Researcher: A lone tyrosine stands out among the basic and aliphatic side chains at the site on our target, an Hpt domain-containing protein from Paenibacillus.

The target sequence is: MSKAERYRQIIEQTRVRFLHDATTKMHDLHQIFADYRQFDDPDPQAGSAVADRVHRHIHAIKGLALTLSYASIDELCGEMIHFILNDPPKIWKREYVEQLERYVHQLEQLLHEAAAAPPQQP

The starting minibinder, 90 residues long, is: SMVEAFASLVNEAVEVESERLKELAREMFENLADEALDGAEDPAVIERAKELAEEIAEEDYLPEGQEFVNELIEEFERRIEEAEEAAAAQ

Predicted structure:
Amino acid sequence: MSKAERYRQIIEQTRVRFLHDATTKMHDLHQIFADYRQFDDPDPQAGSAVADRVHRHIHAIKGLALTLSYASIDELCGEMIHFILNDPPKIWKREYVEQLERYVHQLEQLLHEAAAAPPQQP
Amino acid sequence: SMVEAFASLVNEAVEVESERLKELAREMFENLADEALDGAEDPAVIERAKELAEEIAEEDYLPEGQEFVNELIEEFERRIEEAEEAAAAQ
């Protein structure tokens, strides 16, 4: 195997592991959304706690996405961070937590598409 | 786990003599460290960060890989100490 082929193989293995880890983070977030939905009239603090948990996972994913050539994932993570930190709702009501959940579903779709795609150039 | 992914990447980078792969490994390490120190005002976060540093240090590295990783862990340990001191000063 050539040095160039070995390099591409190592990058692709790293991409696979990144995507698996990111998908695990999405599953954790869905449990957090499920726990939030159990409340009939949740405190705004419960909503902001969900947003903090989402932000933490999204920040970790964004930190490697562009370096691994996942521009669409990086872009969506940036939109989510903007919504949470730069232009947040004044009060984290259920409707805004549901918006976060819609973002997480979109990110999951991008992760699934990335995992199914042919290997990309480094 | 991402720790195992990091260790594998370090050793692969050393074997193929690729500085670009070492740079990727550094970025991966820095991302793990940043994640571990999010919320470091909480003593439990500090303790989990110390455990992460130990977990990373305990992986098997080739000699050149070990030197590379030692530098990263030293910097991470300095960050953990700074966070611990900041939390104690509150």
């Amino acid at each position: 195997m050539s040095k160039a082929e070995r390099y591409r193989q190592i990058i692709e293995q790293t991409r696979v592991r990144f995507l698996h880890d990111a998908t695990t983070k999405m599953h954790d977030l869905h449990q957090i959304f499920a726990d939030y939905r159990q409340f009939d009239d949740p405190d705004p603090q419960a909503g902001s706690a969900v947003a903090d948990r989402v932000h933490r996972h999204i920040h970790a994913i964004k930190g490697l996405a562009l370096t691994l050539s996942y521009a669409s994932i990086d872009e969506l993570c940036g939109e989510m961070i903007h919504f949470i930190l730069n232009d947040p709702p004044k009060i984290w009501k259920r409707e805004y937590v549901e918006q976060l959940e819609r973002y997480v579903h979109q990110l999951e779709q991008l992760l699934h598409e990335a995992a199914a795609a042919p290997p990309q150039q480094p | 786990s991402m720790v195992e992914a990091f260790a594998s990447l370090v050793n692969e980078a050393v074997e193929v003599e690729s500085e670009r792969l070492k740079e990727l490994a550094r970025e991966m390490f820095e991302n793990l460290a940043d994640e571990a120190l999010d919320g470091a005002e909480d003593p439990a976060v500090i303790e989990r960060a110390k455990e992460l540093a130990e977990e990373i240090a305990e992986e098997d590295y080739l000699p050149e890989g070990q030197e590379f990783v030692n530098e990263l862990i030293e910097e991470f340990e300095r960050r953990i100490e700074e966070a611990e001191e900041a939390a104690a000063a509150q």

Modeller: All the structures and binding effects here are computed predictions, and none is measured. Each step is compared with the parent sequence, meaning the best design so far.

Researcher: In binder helix 2, E27 lies against target T67 and hydrogen bonds to it. Assume E27R is introduced. Is binding predicted to drop?

Modeller: No, it's predicted to rise, and E27R enters the parent sequence. The arginine only grazes target L64 and T67, so removing the glutamate may matter more than anything arginine adds.

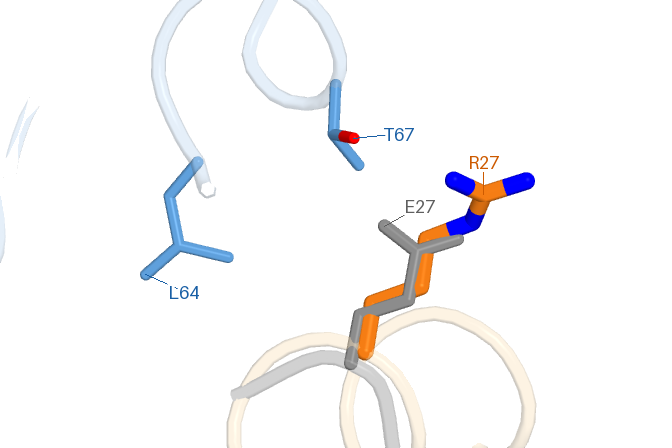
E27R beside target L64 and T67, with the old side chain gray, the new one orange and target residues blue. Throughout, dashed lines are the polar contacts of just the one model drawn; a bond that most other predictions lack is treated as absent in the text.

Researcher: M2, in binder helix 1, rests on target D21. Is M2Y likely to make the binder stickier?

Modeller: No, it's predicted to be far less sticky, so M2 stays. The tyrosine lies against target R17, which loses a hydrogen bond to the backbone of binder E4. Farther along, binder V16 trades target I10 for K3. The rigid ring may disturb how the whole helix sits.

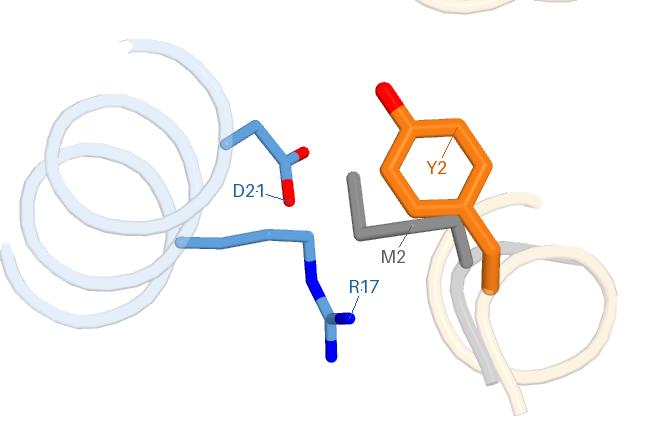
M2Y with target R17 and D21, the old binder laid onto the new pose.

Researcher: E35, in binder helix 2, contacts target A60. Indicate whether E35L raises, lowers or preserves binding.

Modeller: It lowers predicted binding sharply and is dropped. Leucine meets target H59, A60 and G63, but the pose shifts and binder R20 loses its hydrogen bond to target Y7. The starting model pairs E35 with target K25, so a negative charge here probably helps position the binder.

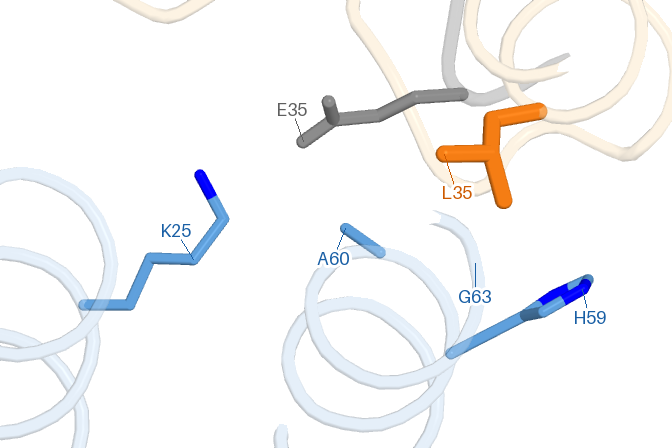
E35L among target K25, H59, A60 and G63.

Researcher: In binder helix 1, E12 leans on target I10. Any binding benefit from E12T?

Modeller: Yes, a predicted benefit, and E12T is carried forward. Threonine keeps that contact, while binder L9, E15 and V16 settle against target I10, R6 and K3, respectively. A short, uncharged side chain with a methyl group plausibly suits the greasy isoleucine better than a carboxylate does.

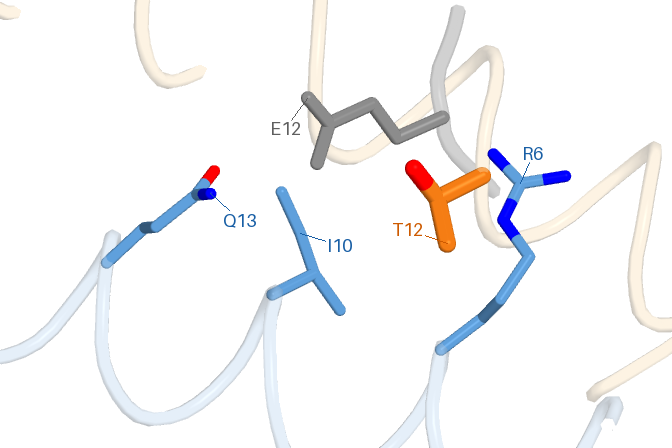
E12T near target R6, I10 and Q13.

Researcher: D38, in a binder loop, touches target R56 and forms a salt bridge with it. Should I expect D38I to leave binding intact, or change it?

Modeller: Expect it to stay about intact, with the parent sequence keeping D38. Isoleucine contacts target R56 and H59 and makes a backbone hydrogen bond with that arginine, which may offset the lost salt bridge.

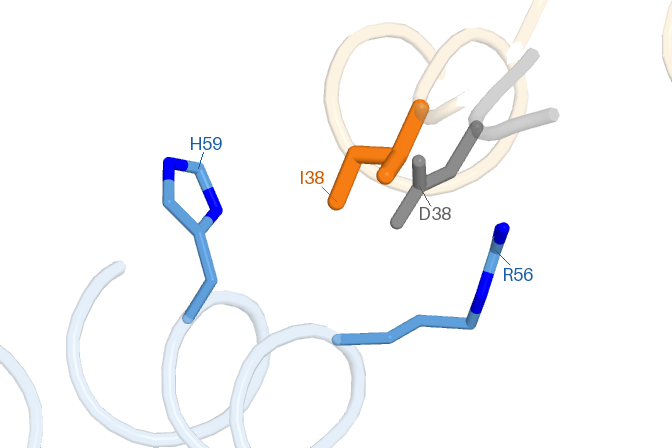
D38I beside target R56 and H59.

Researcher: S8, in binder helix 1, now just brushes target I10 and R17. What's the effect of S8Y on binding?

Modeller: Negative, by prediction, so serine stays. Tyrosine makes only glancing contact with target I10. Elsewhere, binder R27 gains contact with target T67, while binder N31 parts from target L64. The ring seems to add bulk without finding a surface to cover.

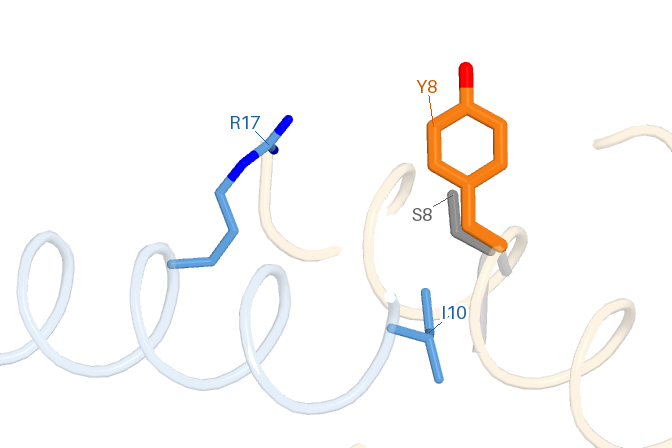
S8Y near target I10 and R17.

Researcher: E15, also in binder helix 1, lies along target R6 in a salt bridge. Assume we introduce E15R. Is binding predicted to drop?

Modeller: No, it's predicted to stay about level, and E15 is retained. The new arginine still rests on target R6, despite their like charges. Perhaps water screens this pair enough that side-chain contact matters more than charge.

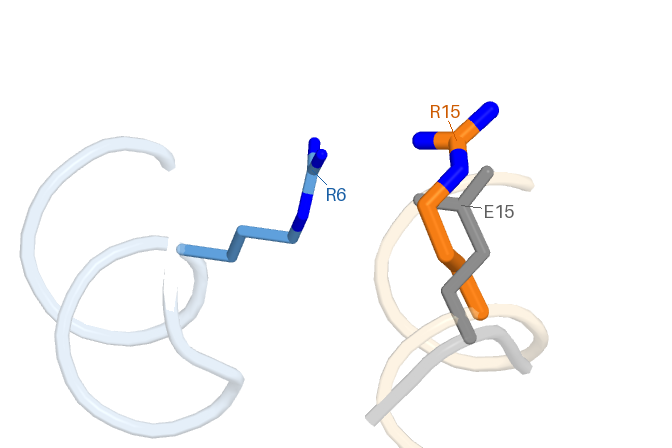
E15R beside target R6.

Researcher: L9, in the same binder helix, sits against target I10. Is L9S likely to make the binder stickier?

Modeller: No, the prediction is less sticky, so L9 remains. Serine scarcely reaches target I10 and T14, and binder S18 loses contact with target Y7. A small polar group probably cannot replace the hydrophobic cover that leucine gives the isoleucine.

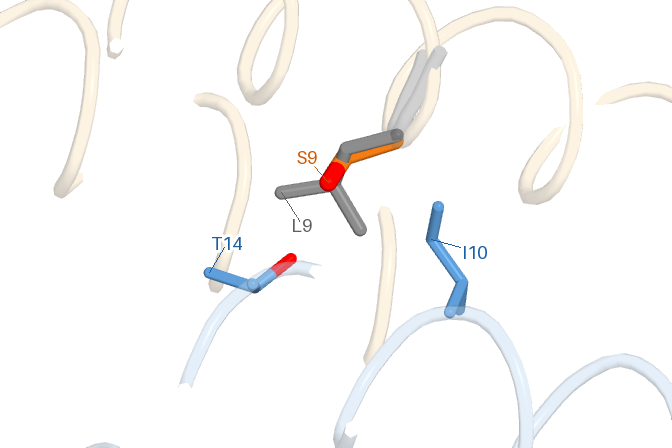
L9S near target I10 and T14.

Researcher: With E12T in the parent sequence, binder E35 touches target A60 and forms a salt bridge with target K25. Does E35L raise, lower or preserve binding in this background?

Modeller: It lowers computed binding by a wide margin, and E35 stays. Leucine still touches target A60, but the salt bridge is gone and binder D38 no longer nestles against target R56. Both leucine variants suggest that hydrophobic contact cannot stand in for the charge here.

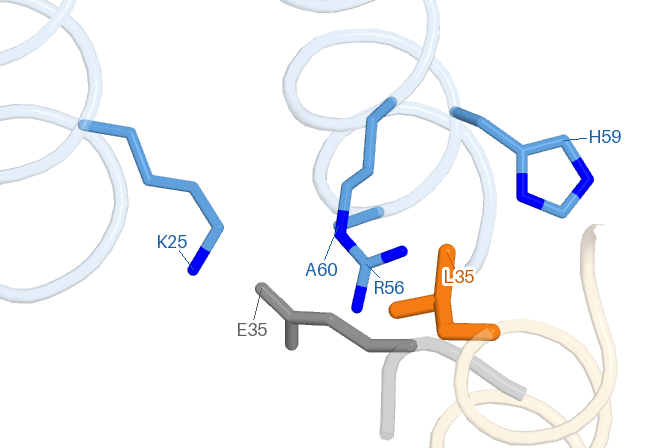
E35L among target K25, R56, H59 and A60.

Researcher: A5, in binder helix 1, contacts target R17. Any binding benefit from A5L?

Modeller: Yes, a modelled benefit, so A5L joins the parent sequence. Leucine also lies on target R17 and may cover more of its hydrocarbon stem. Binder R20 gains hydrogen bonds to target S69 and the backbone of target T67, though it nears the positive charge of target R15. Some contacts lapse, including binder M2 with target D21, so the gain may reflect a broader readjustment.

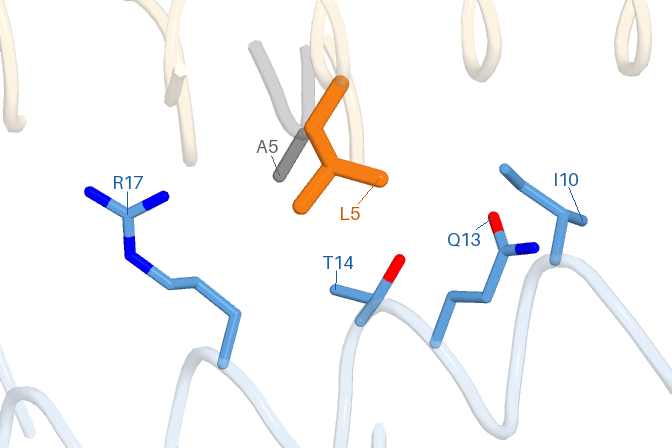
A5L with target I10, Q13, T14 and R17.

Researcher: Binder L9 still rests on target I10. Should I expect L9R to leave binding intact, or change it?

Modeller: Expect a change, much for the worse, and the substitution is set aside. The predictions give no reliable placement for the binder, so there are no new contacts to describe. As with serine, losing the hydrophobic partner for target I10 is a likely cause, here compounded by a bulky charge.

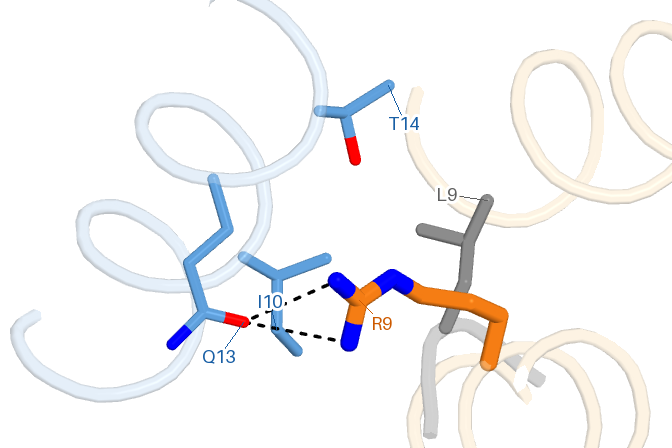
L9R with target I10, Q13 and T14.

Researcher: Y61, in a binder loop, has no consistent contact with the target. What's the effect of Y61F?

Modeller: Neutral, as modelled, and the parent sequence is unchanged. Phenylalanine makes no lasting contact either, so the missing hydroxyl probably matters little to the interface.

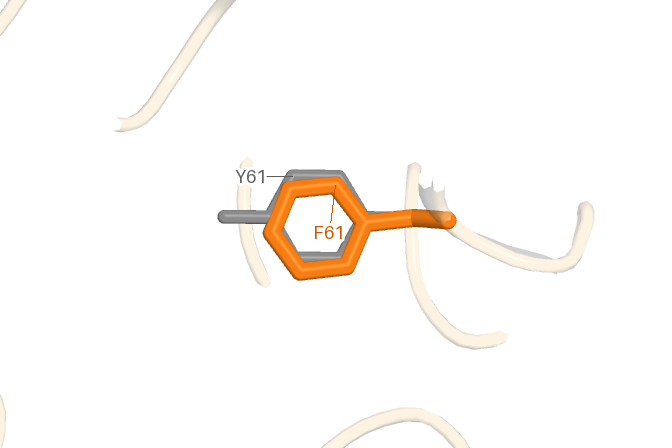
Y61F, with no target residue close enough to be drawn.

Researcher: N31, in binder helix 2, touches target A60 and hydrogen bonds to its backbone. Suppose N31F is introduced. Is binding predicted to drop?

Modeller: Yes, it's predicted to drop, so N31 is kept. Phenylalanine reaches target K25, A60 and L64, but its ring cannot make that hydrogen bond. The wider contact apparently fails to repay the loss of a well-placed amide.

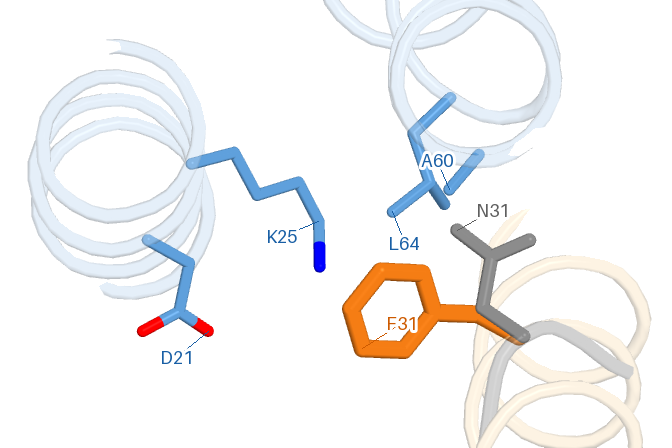
N31F among target D21, K25, A60 and L64.

Researcher: S18, in the loop joining binder helices 1 and 2, lies against target Y7. Is S18F likely to make the binder stickier?

Modeller: No, it's expected to be less sticky, and serine stays. Phenylalanine touches the same tyrosine, so the contacts don't explain the decline. This short turn may simply prefer a small polar residue.

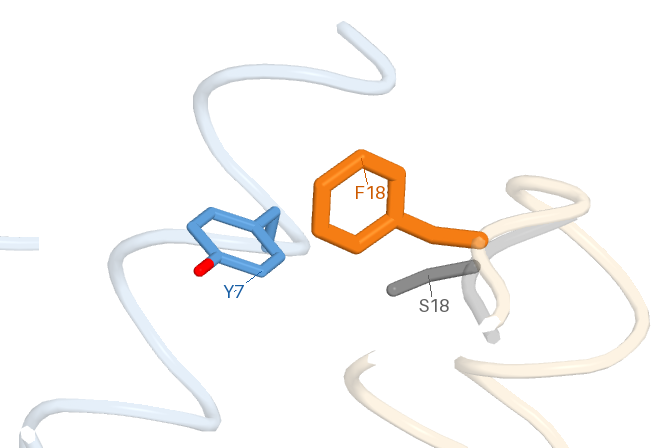
S18F beside target Y7.

Researcher: Binder L5 leans on target R17. Indicate whether L5S raises, lowers or preserves binding.

Modeller: It lowers predicted binding, so L5 remains. Serine only skims target R17. Binder M2 regains target D21, but binder R20 loses hydrogen bonds to target Y7 and the backbone of target T67. Leucine outranks both alanine and serine, which suggests that nonpolar reach helps here.

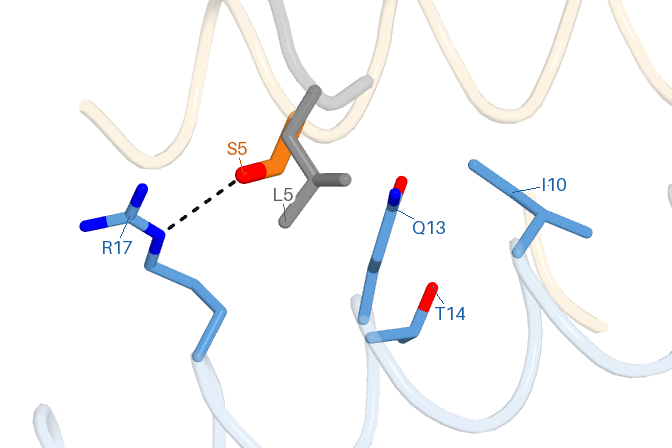
L5S with target I10, Q13, T14 and R17.

Researcher: Binder R27 now hydrogen bonds to the backbone of target G63. Any binding benefit from R27A?

Modeller: No benefit or harm to speak of is predicted, and R27 stays. Alanine gives up the hydrogen bond and only brushes target G63 and L64. That supports the inference that E27R helps mainly by removing glutamate.

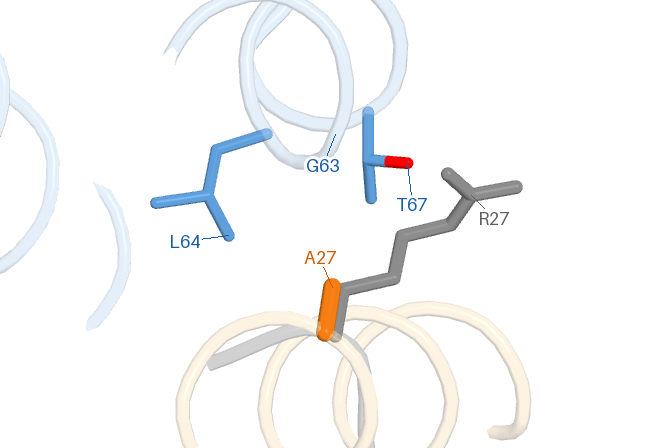
R27A near target G63, L64 and T67.

Researcher: Which design ranks highest overall?

Modeller: The one carrying A5L, E12T and E27R. It is predicted to bind far better than the starting design, and its interface is modelled with confidence.

Its sequence is: SMVELFASLVNTAVEVESERLKELARRMFENLADEALDGAEDPAVIERAKELAEEIAEEDYLPEGQEFVNELIEEFERRIEEAEEAAAAQ

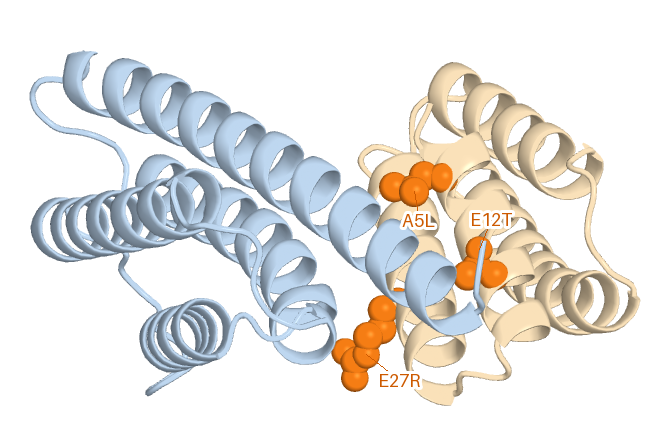
The whole final complex, with the target pale blue, the binder pale orange and the A5L, E12T and E27R side chains as orange spheres.

Researcher: What does this target want from a binder?

Modeller: Along binder helix 1, the predictions favor leucine at position 5 against target R17, with leucine at 9 and a compact, uncharged threonine at 12 against target I10. In binder helix 2, they favor asparagine at 31 to hydrogen bond with the backbone of target A60, and glutamate at 35 to pair with target K25.

Between those regions, binder L21 covers target Y7, I10 and I11, binder L24 covers target T14, T67 and L68, and binder R20 supplies hydrogen bonds, though no substitution tests these residues. Binder positions 15, 38 and 61 tolerate the replacements tried, and arginine or alanine serves at 27, so a visible salt bridge or hydrogen bond need not be essential.

On the binder, the predictions argue against glutamate at 27, serine at 5 or 9, and the aromatic replacements at 8, 18 and 31. They weigh most heavily against tyrosine at 2, arginine at 9 and leucine in place of the glutamate at 35.